Interviewer: The target is a DUF5666 domain-containing protein from Alphaproteobacteria: MFRFPTYAAAALLGLAWSPAEAHHSFAAFFEGSQTIKLTGKVTAFRFTNPHGIIAFDVTGPDGKVKQWAAETNSPAVLMRRGWTRMSVKPGDTITVEGWPSRDGKPYLRLRQASDAGGKPIGSAPFGQADEK

The starting design is an 87-residue minibinder: LPPLTEEQNRAMEAYLRQMQPLFDLYYRAFRVAARQYARALREAGADPERRRLAYLRYLYELQEIQADAQELNEDIAEFYRRLRAQQ

In silico complex, binder last:
Amino acid sequence: MFRFPTYAAAALLGLAWSPAEAHHSFAAFFEGSQTIKLTGKVTAFRFTNPHGIIAFDVTGPDGKVKQWAAETNSPAVLMRRGWTRMSVKPGDTITVEGWPSRDGKPYLRLRQASDAGGKPIGSAPFGQADEK
Amino acid sequence: LPPLTEEQNRAMEAYLRQMQPLFDLYYRAFRVAARQYARALREAGADPERRRLAYLRYLYELQEIQADAQELNEDIAEFYRRLRAQQ
């Protein structure tokens, strides 16, 4: 009989969620009906638990700069999608697509990021529970 | 089911050893989410709406971590099935 390391199996057995519960928890914080797309200059990338954060500056048509943040998945999820601490660096131009915060702050939950050449960063976009 | 051969067991163990750092990160993310939830409850005190939002934030974080961790478990199960099916 093959034996898996017990810590791998044990980590995943203690959580039981329904798709409806997951959708309601996401919807409490983000407007999930549409994404927005913003292009700006990265000021920081925090590769941390439980969420990564991309901070970036968006220059409006009036020349005023607004500071935005994109909340990502955890480092484990980012790494599985091909991200590293160096995937996004201060000074980079980045285009982010994601779900805006319901509280109207300049904050979104990341679906996908692209580099200055338009190439997606990572192997796949991130979803909310009801997308797939 | 018949047991894996010694060669198959060594291959499976090597594969799982490669996956261990990812599981360590998932465990860390769960622990940090739990600590943040406990802090949010303390800051909310008896306010029922703040307590509800703290719980929903915690569920959101757990669902994101669990969904990707489940995908990793499915990859491991597929590796095991392919290993058994080989000549």

What does the site look like?

Designer: Two binder helices cover the target's nonpolar Trp17, Phe29, Ala76 and Val77, its loop from Asn49 to His51, and its charged Glu71, Arg80, Arg81 and Arg109. Every structure and binding outcome here is computed, and none is measured.

Interviewer: In the first helix, binder Arg28 grazes target Asn49. Which binds more tightly, the Arg28Glu variant or the start?

Designer: The variant, by prediction, so it becomes the reference, the design we build on and compare against. Glu28 also only grazes Asn49. Binder Phe30 gains contact with target Leu12, but the cause of the improvement is unclear.

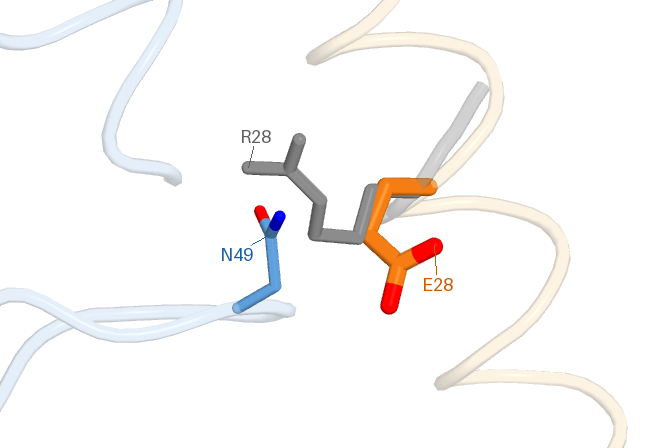
Arg28Glu beside target Asn49, with the old side chain gray, the new one orange and target residues blue. Throughout, dashed lines are the polar contacts of just the one model drawn; the text goes by what most predictions agree on, which may be fewer bonds.

Interviewer: In the second helix, binder Leu59 rests against target Trp17, Glu21 and Ser25. Does Leu59Lys lose affinity?

Designer: No, predicted affinity is preserved, and the reference stays. Lysine only brushes Glu21 and Ser25, suggesting the leucine's packing is dispensable.

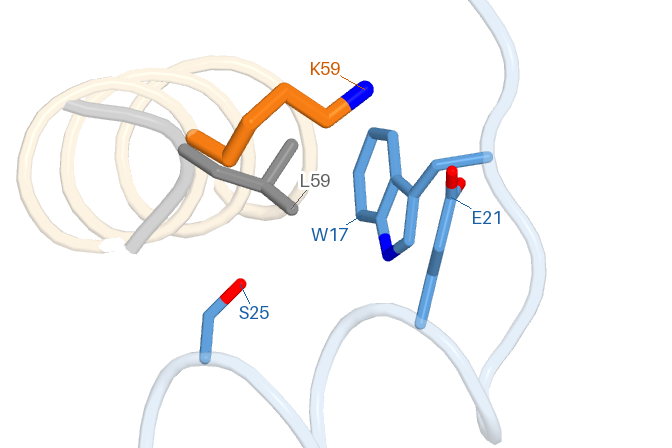
Leu59Lys with target Trp17, Glu21 and Ser25.

Interviewer: Binder Asp68 touches target Val77 and forms a salt bridge with target Arg81. Would Asp68Tyr raise or lower binding?

Designer: Lower it, the predictions say. Tyrosine still meets Val77, but the bridge goes and the binder shifts. A negative charge probably suits this arginine-rich patch.

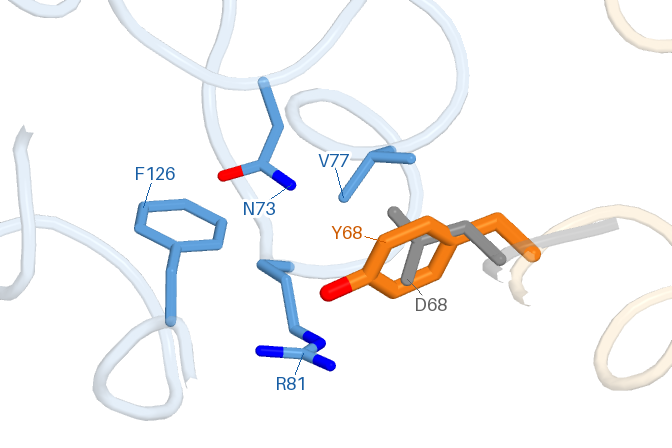
Asp68Tyr with target Asn73, Val77 and Arg81.

Interviewer: Binder Arg57 touches target Phe29, hydrogen-bonds to His51 and pairs with the target's Glu71. Binder Gln36 meets target Pro50, Leu53 grazes Phe29, and Gln20 has no steady partner. Together, do Gln20Tyr, Gln36Phe, Leu53Met and Arg57Trp improve binding, or are they a liability?

Designer: They're a predicted liability. Phe36 lies against Pro50, and Met53 and Trp57 against Phe29. Losing arginine's polar bonds may be the cost, though no substitution is isolated.

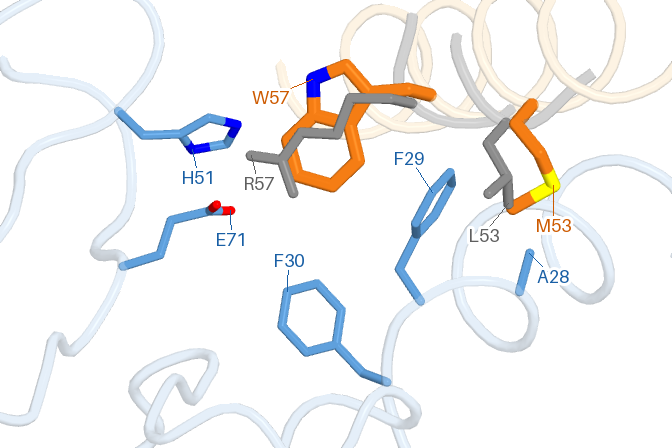
Arg57Trp and Leu53Met with target Phe29, His51 and Glu71.

Interviewer: Binder Leu25 contacts target Ala76, binder Phe30 target Leu12 and Leu15, and binder Asn73 target Leu13. Does binding survive Leu25Gln, Phe30Tyr and Asn73Lys, combined with Arg57Tyr?

Designer: No, it is predicted to weaken. Gln25 adds a hydrogen bond to target Asn49, but Tyr30 and Lys73 sit loosely, and Tyr57 keeps only target Phe29. Any of those losses could contribute.

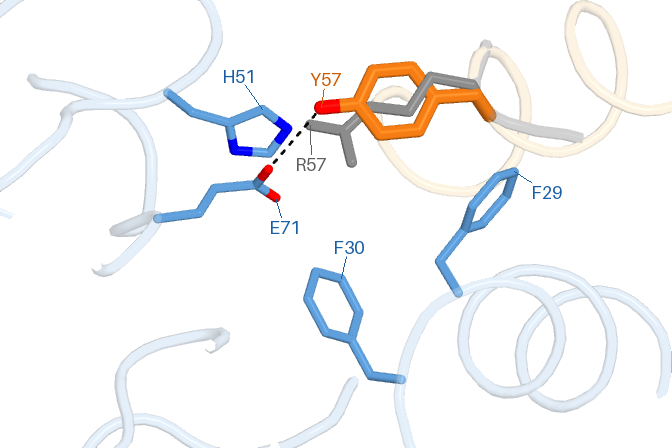
Arg57Tyr with target Phe29, His51 and Glu71.

Interviewer: Binder Tyr60 nestles against the target's Ser25, Phe26 and Phe30 and hydrogen-bonds to its Glu71 and Arg109. Is Tyr60Val enhancing, neutral or detrimental?

Designer: Neutral, as modelled, so tyrosine stays. Valine contacts target Ser25 and Phe29, and that packing may offset the lost bonds.

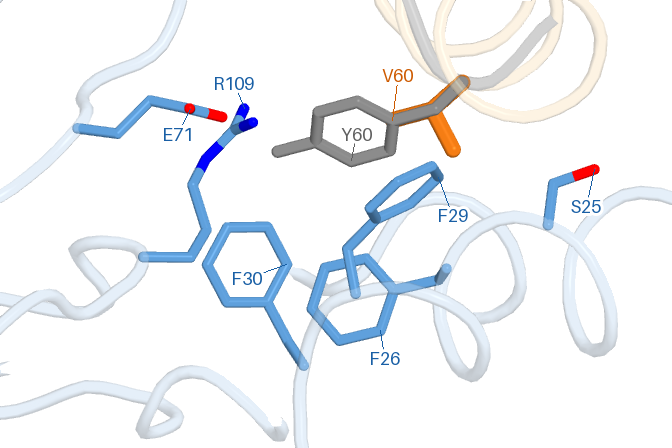
Tyr60Val with target Ser25, Phe29, Glu71 and Arg109.

Interviewer: Binder Gln63 meets target Trp17, Ala22 and Ser25, and binder Leu72 meets target Arg80. Combine Gln63Met and Leu72Tyr with Phe30Leu and Tyr60Ile: does the variant or the reference bind more tightly?

Designer: The reference, by a wide predicted margin. The variant cannot be placed reliably on the target, so contacts cannot explain why.

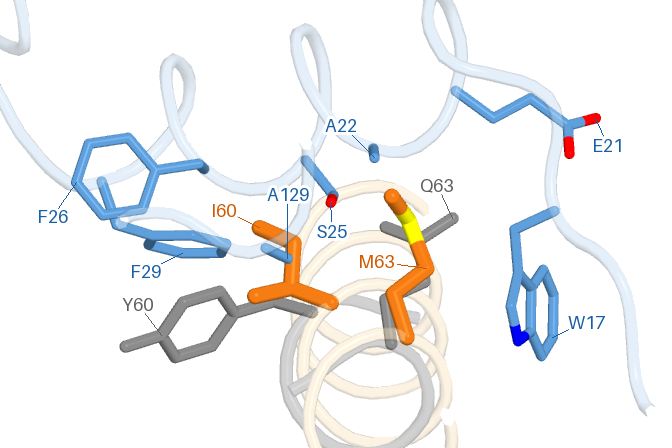
Gln63Met and Tyr60Ile, laid onto the reference's pose, with target Trp17, Ala22 and Ser25.

Interviewer: Binder Glu61 touches target Pro50 and hydrogen-bonds to His51, near the target's like-charged Glu71. Does Glu61Arg, together with Leu25Phe, Leu53Tyr and Tyr60His, lose affinity?

Designer: Yes, the expected loss is large. No dependable bound arrangement emerges, and no single substitution can be blamed.

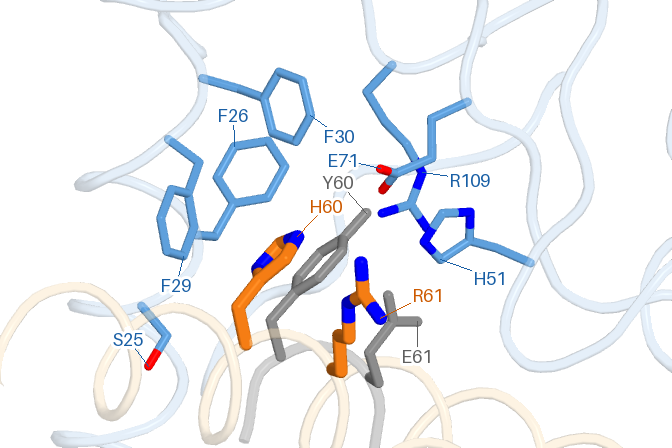
Tyr60His and Glu61Arg with target His51, Glu71 and Arg109.

Interviewer: Binder Tyr26 lies against target Leu12 and Ala76, and binder Leu62 against target Trp17. Would Tyr26Val and Leu62Glu, with Phe30Pro and Glu61Asp, raise or lower binding?

Designer: Raise it, by prediction, and all four enter the reference. Glu62 keeps Trp17, while the other three make only light contact. The backbone of binder Leu25 gains a hydrogen bond to target Asn49, and binder Tyr58 reaches Trp17. Smaller side chains may let the helices settle differently, but the credit belongs to the group.

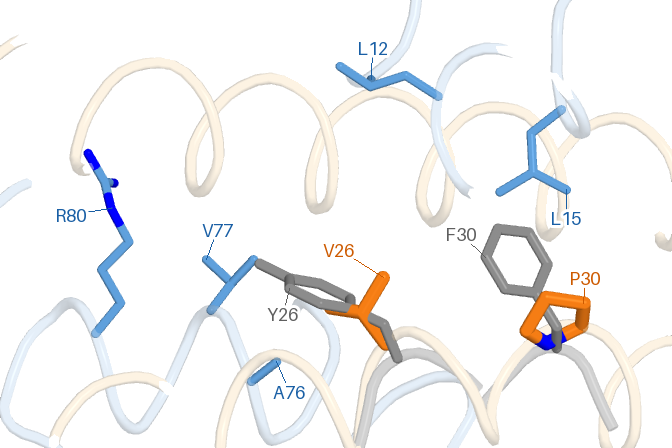
Tyr26Val and Phe30Pro with target Leu12, Leu15 and Ala76.

Interviewer: Binder Arg57 still engages target Phe29, His51 and Glu71. Is Arg57Phe alone an improvement or a liability?

Designer: A severe predicted liability. The ring keeps Phe29, but both polar bonds vanish and the binder shifts. Arginine's charge and hydrogen bonding seem to matter, which also fits the tryptophan and tyrosine variants.

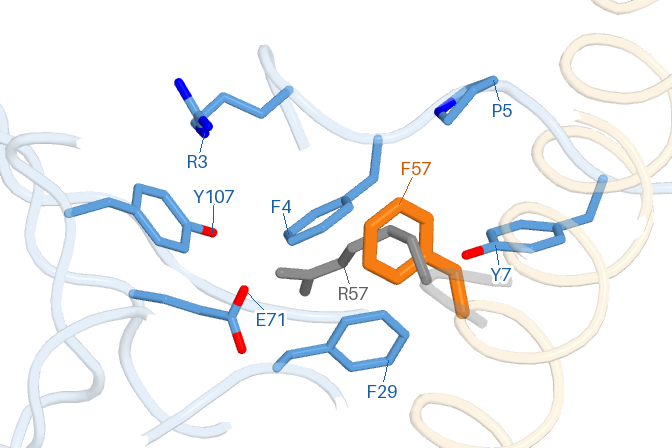
Arg57Phe with target Phe29, Glu71 and Tyr107.

Interviewer: Binder Asn9 skims target Phe2, Asp61 skims target Pro50 and His51, and Gln63 rests on target Ala22. Does binding survive Asn9Leu, Asp61Met and Gln63Val, plus Arg57Asn?

Designer: No, predicted binding weakens sharply, with no trustworthy placement to inspect. Removing Arg57 is a plausible cause, but the others may contribute.

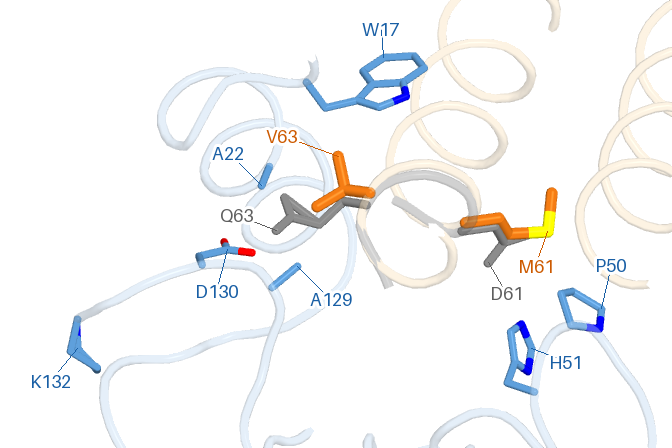
Gln63Val and Asp61Met with target Ala22, Pro50 and His51.

Interviewer: Binder Tyr27 just reaches target Ala10. How would you classify Tyr27Trp?

Designer: Neutral in the predictions, and it isn't kept. Tryptophan finds no steady partner, so the larger ring apparently adds nothing.

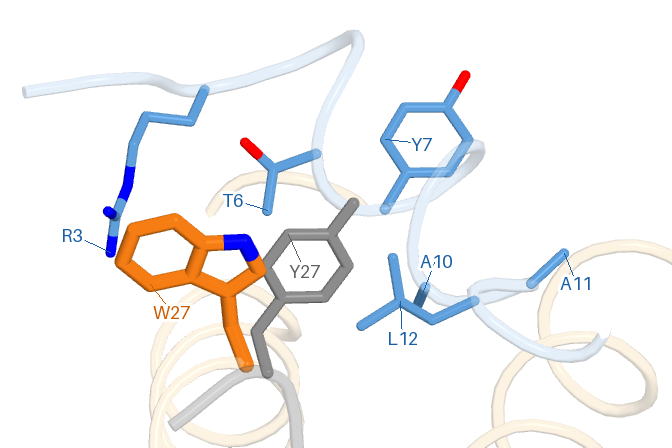
Tyr27Trp with target Tyr7, Ala10 and Ala11.

Interviewer: Binder Asp61 sits lightly against target Pro50 and His51. Which binds more tightly, Asp61Phe or the reference?

Designer: The reference is expected to. Phenylalanine packs against both residues, but binder Arg57 loses its hydrogen bond to His51. Bulk here probably disturbs that polar cluster.

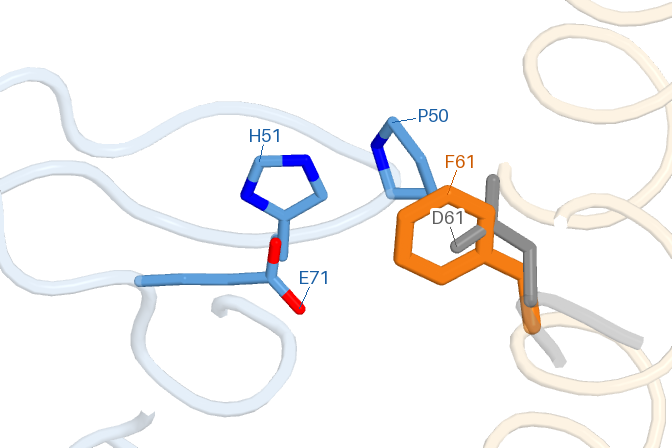
Asp61Phe with target Pro50, His51 and Glu71.

Interviewer: Binder Pro30 brushes target Leu15. Does Pro30Phe lose affinity?

Designer: No, it gains predicted affinity and becomes the reference. The restored phenylalanine only grazes target Ala11, while binder Gln63 regains a hydrogen bond to target Ser25. Proline disrupts helical hydrogen bonding, so a sounder first helix may be the reason. The earlier group probably improved despite its proline.

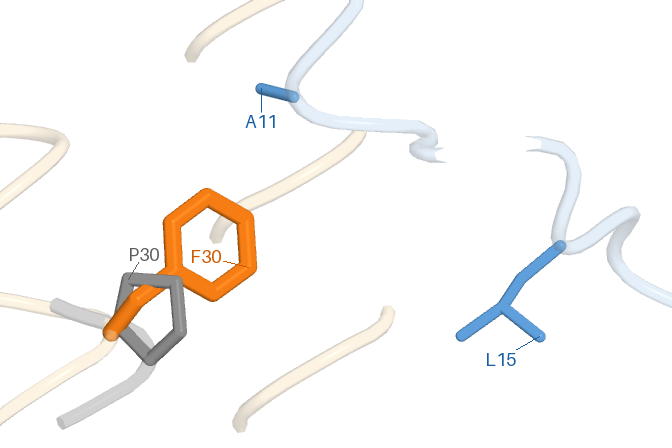
Pro30Phe with target Ala11 and Leu15.

Interviewer: The binder's own Glu71 touches target Val77 and forms a salt bridge with target Arg81. Would Glu71Trp raise or lower binding?

Designer: Lower it, as modelled. Tryptophan contacts both but cannot pair charges, and binder Asp68 loses a hydrogen bond to target Asn73. Again, this patch seems to prefer an acid.

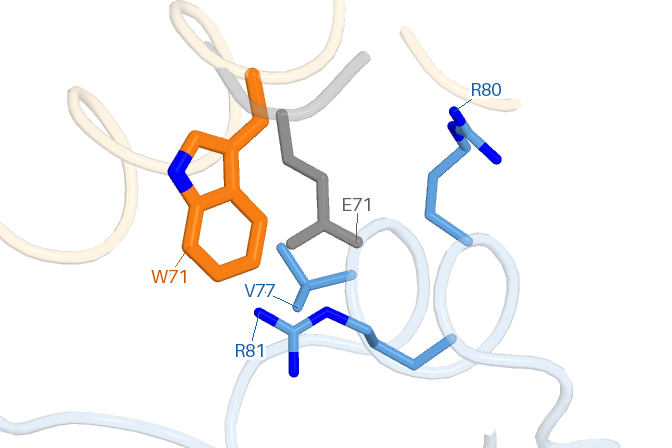
Glu71Trp with target Val77, Arg80 and Arg81.

Interviewer: Binder Tyr60 now lies among the target's Ser25, Phe26, Phe29 and Phe30, hydrogen-bonded to its Arg109. Does Tyr60Arg help or hurt?

Designer: It hurts predicted binding. Arg60 pairs with target Glu71 but sits near the positive Arg109, and binder Arg57 loses both polar bonds. Since valine is tolerated, misplaced charge is a likelier cause than the missing ring.

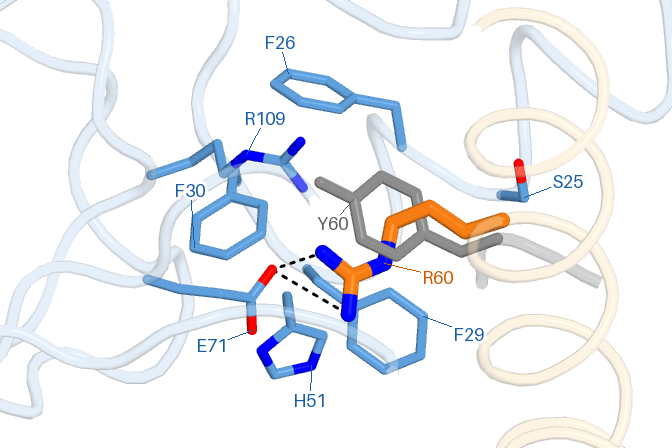
Tyr60Arg with target His51, Glu71 and Arg109.

Interviewer: Binder Leu59 now only skims target Glu21 and Ser25. Does binding survive Leu59Ala intact?

Designer: Yes, intact by prediction, and the reference stands. Alanine just reaches Ser25. As with lysine, little seems to depend on this side chain.

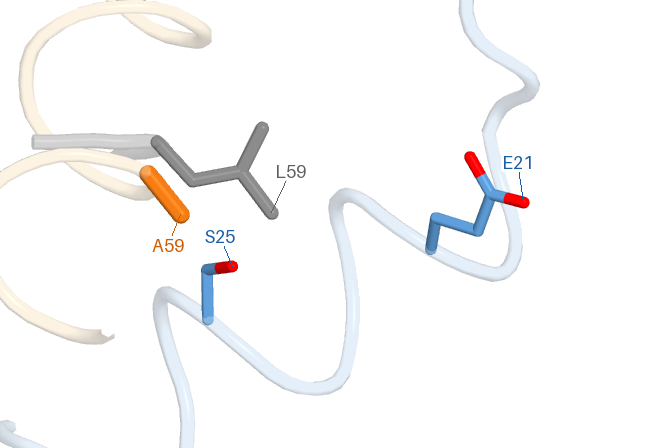
Leu59Ala with target Glu21 and Ser25.

Interviewer: Binder Arg17 leans on target Phe2. Is Arg17Glu enhancing, neutral or detrimental?

Designer: Its computed effect is neutral, so arginine stays. Glutamate makes no lasting contact, suggesting the touch on Phe2 contributes little.

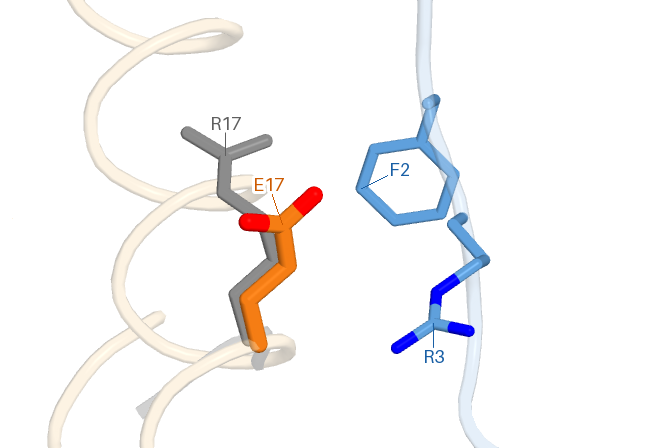
Arg17Glu with target Phe2 and Arg3.

Interviewer: Binder Leu22 sits against target Met79. Which binds more tightly, Leu22Phe or the reference?

Designer: Neither; they look equivalent in the predictions, and leucine stays. Phenylalanine keeps Met79 and adds target Arg80, but either nonpolar side chain apparently suffices.

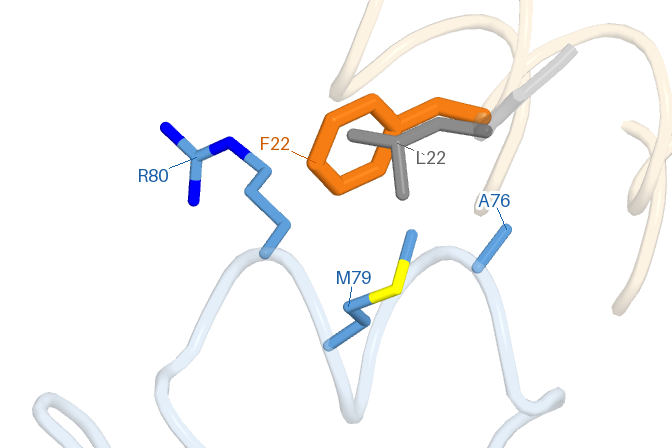
Leu22Phe with target Ala76, Met79 and Arg80.

Interviewer: Which design ranks best overall?

Designer: The one carrying Tyr26Val, Arg28Glu, Glu61Asp and Leu62Glu: LPPLTEEQNRAMEAYLRQMQPLFDLVYEAFRVAARQYARALREAGADPERRRLAYLRYLYDEQEIQADAQELNEDIAEFYRRLRAQQ

It is predicted to bind far better than the start, and its interface is modelled with confidence.

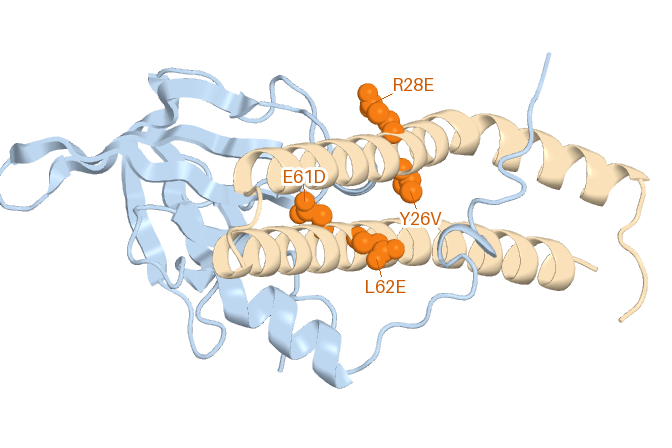
The final complex, with the target pale blue, the binder pale orange and side chains that differ from the start as orange spheres.

Interviewer: What does this target want from a binder?

Designer: Most clearly, the predictions favor arginine at binder position 57, bonded to target His51 and Glu71. They also favor acids at binder positions 68 and 71, facing the target's stretch from Asn73 to Arg81. Binder position 61 does better with aspartate than phenylalanine, and position 60 accepts tyrosine or valine against the target's aromatic patch. Binder Glu28 is favored over arginine, while Val26 and Glu62 are supported only as part of a group. Binder positions 17, 22, 27 and 59 tolerate the substitutions tried.

The predictions argue against proline at binder position 30, positive charge at position 60, and trading a salt bridge for an aromatic ring.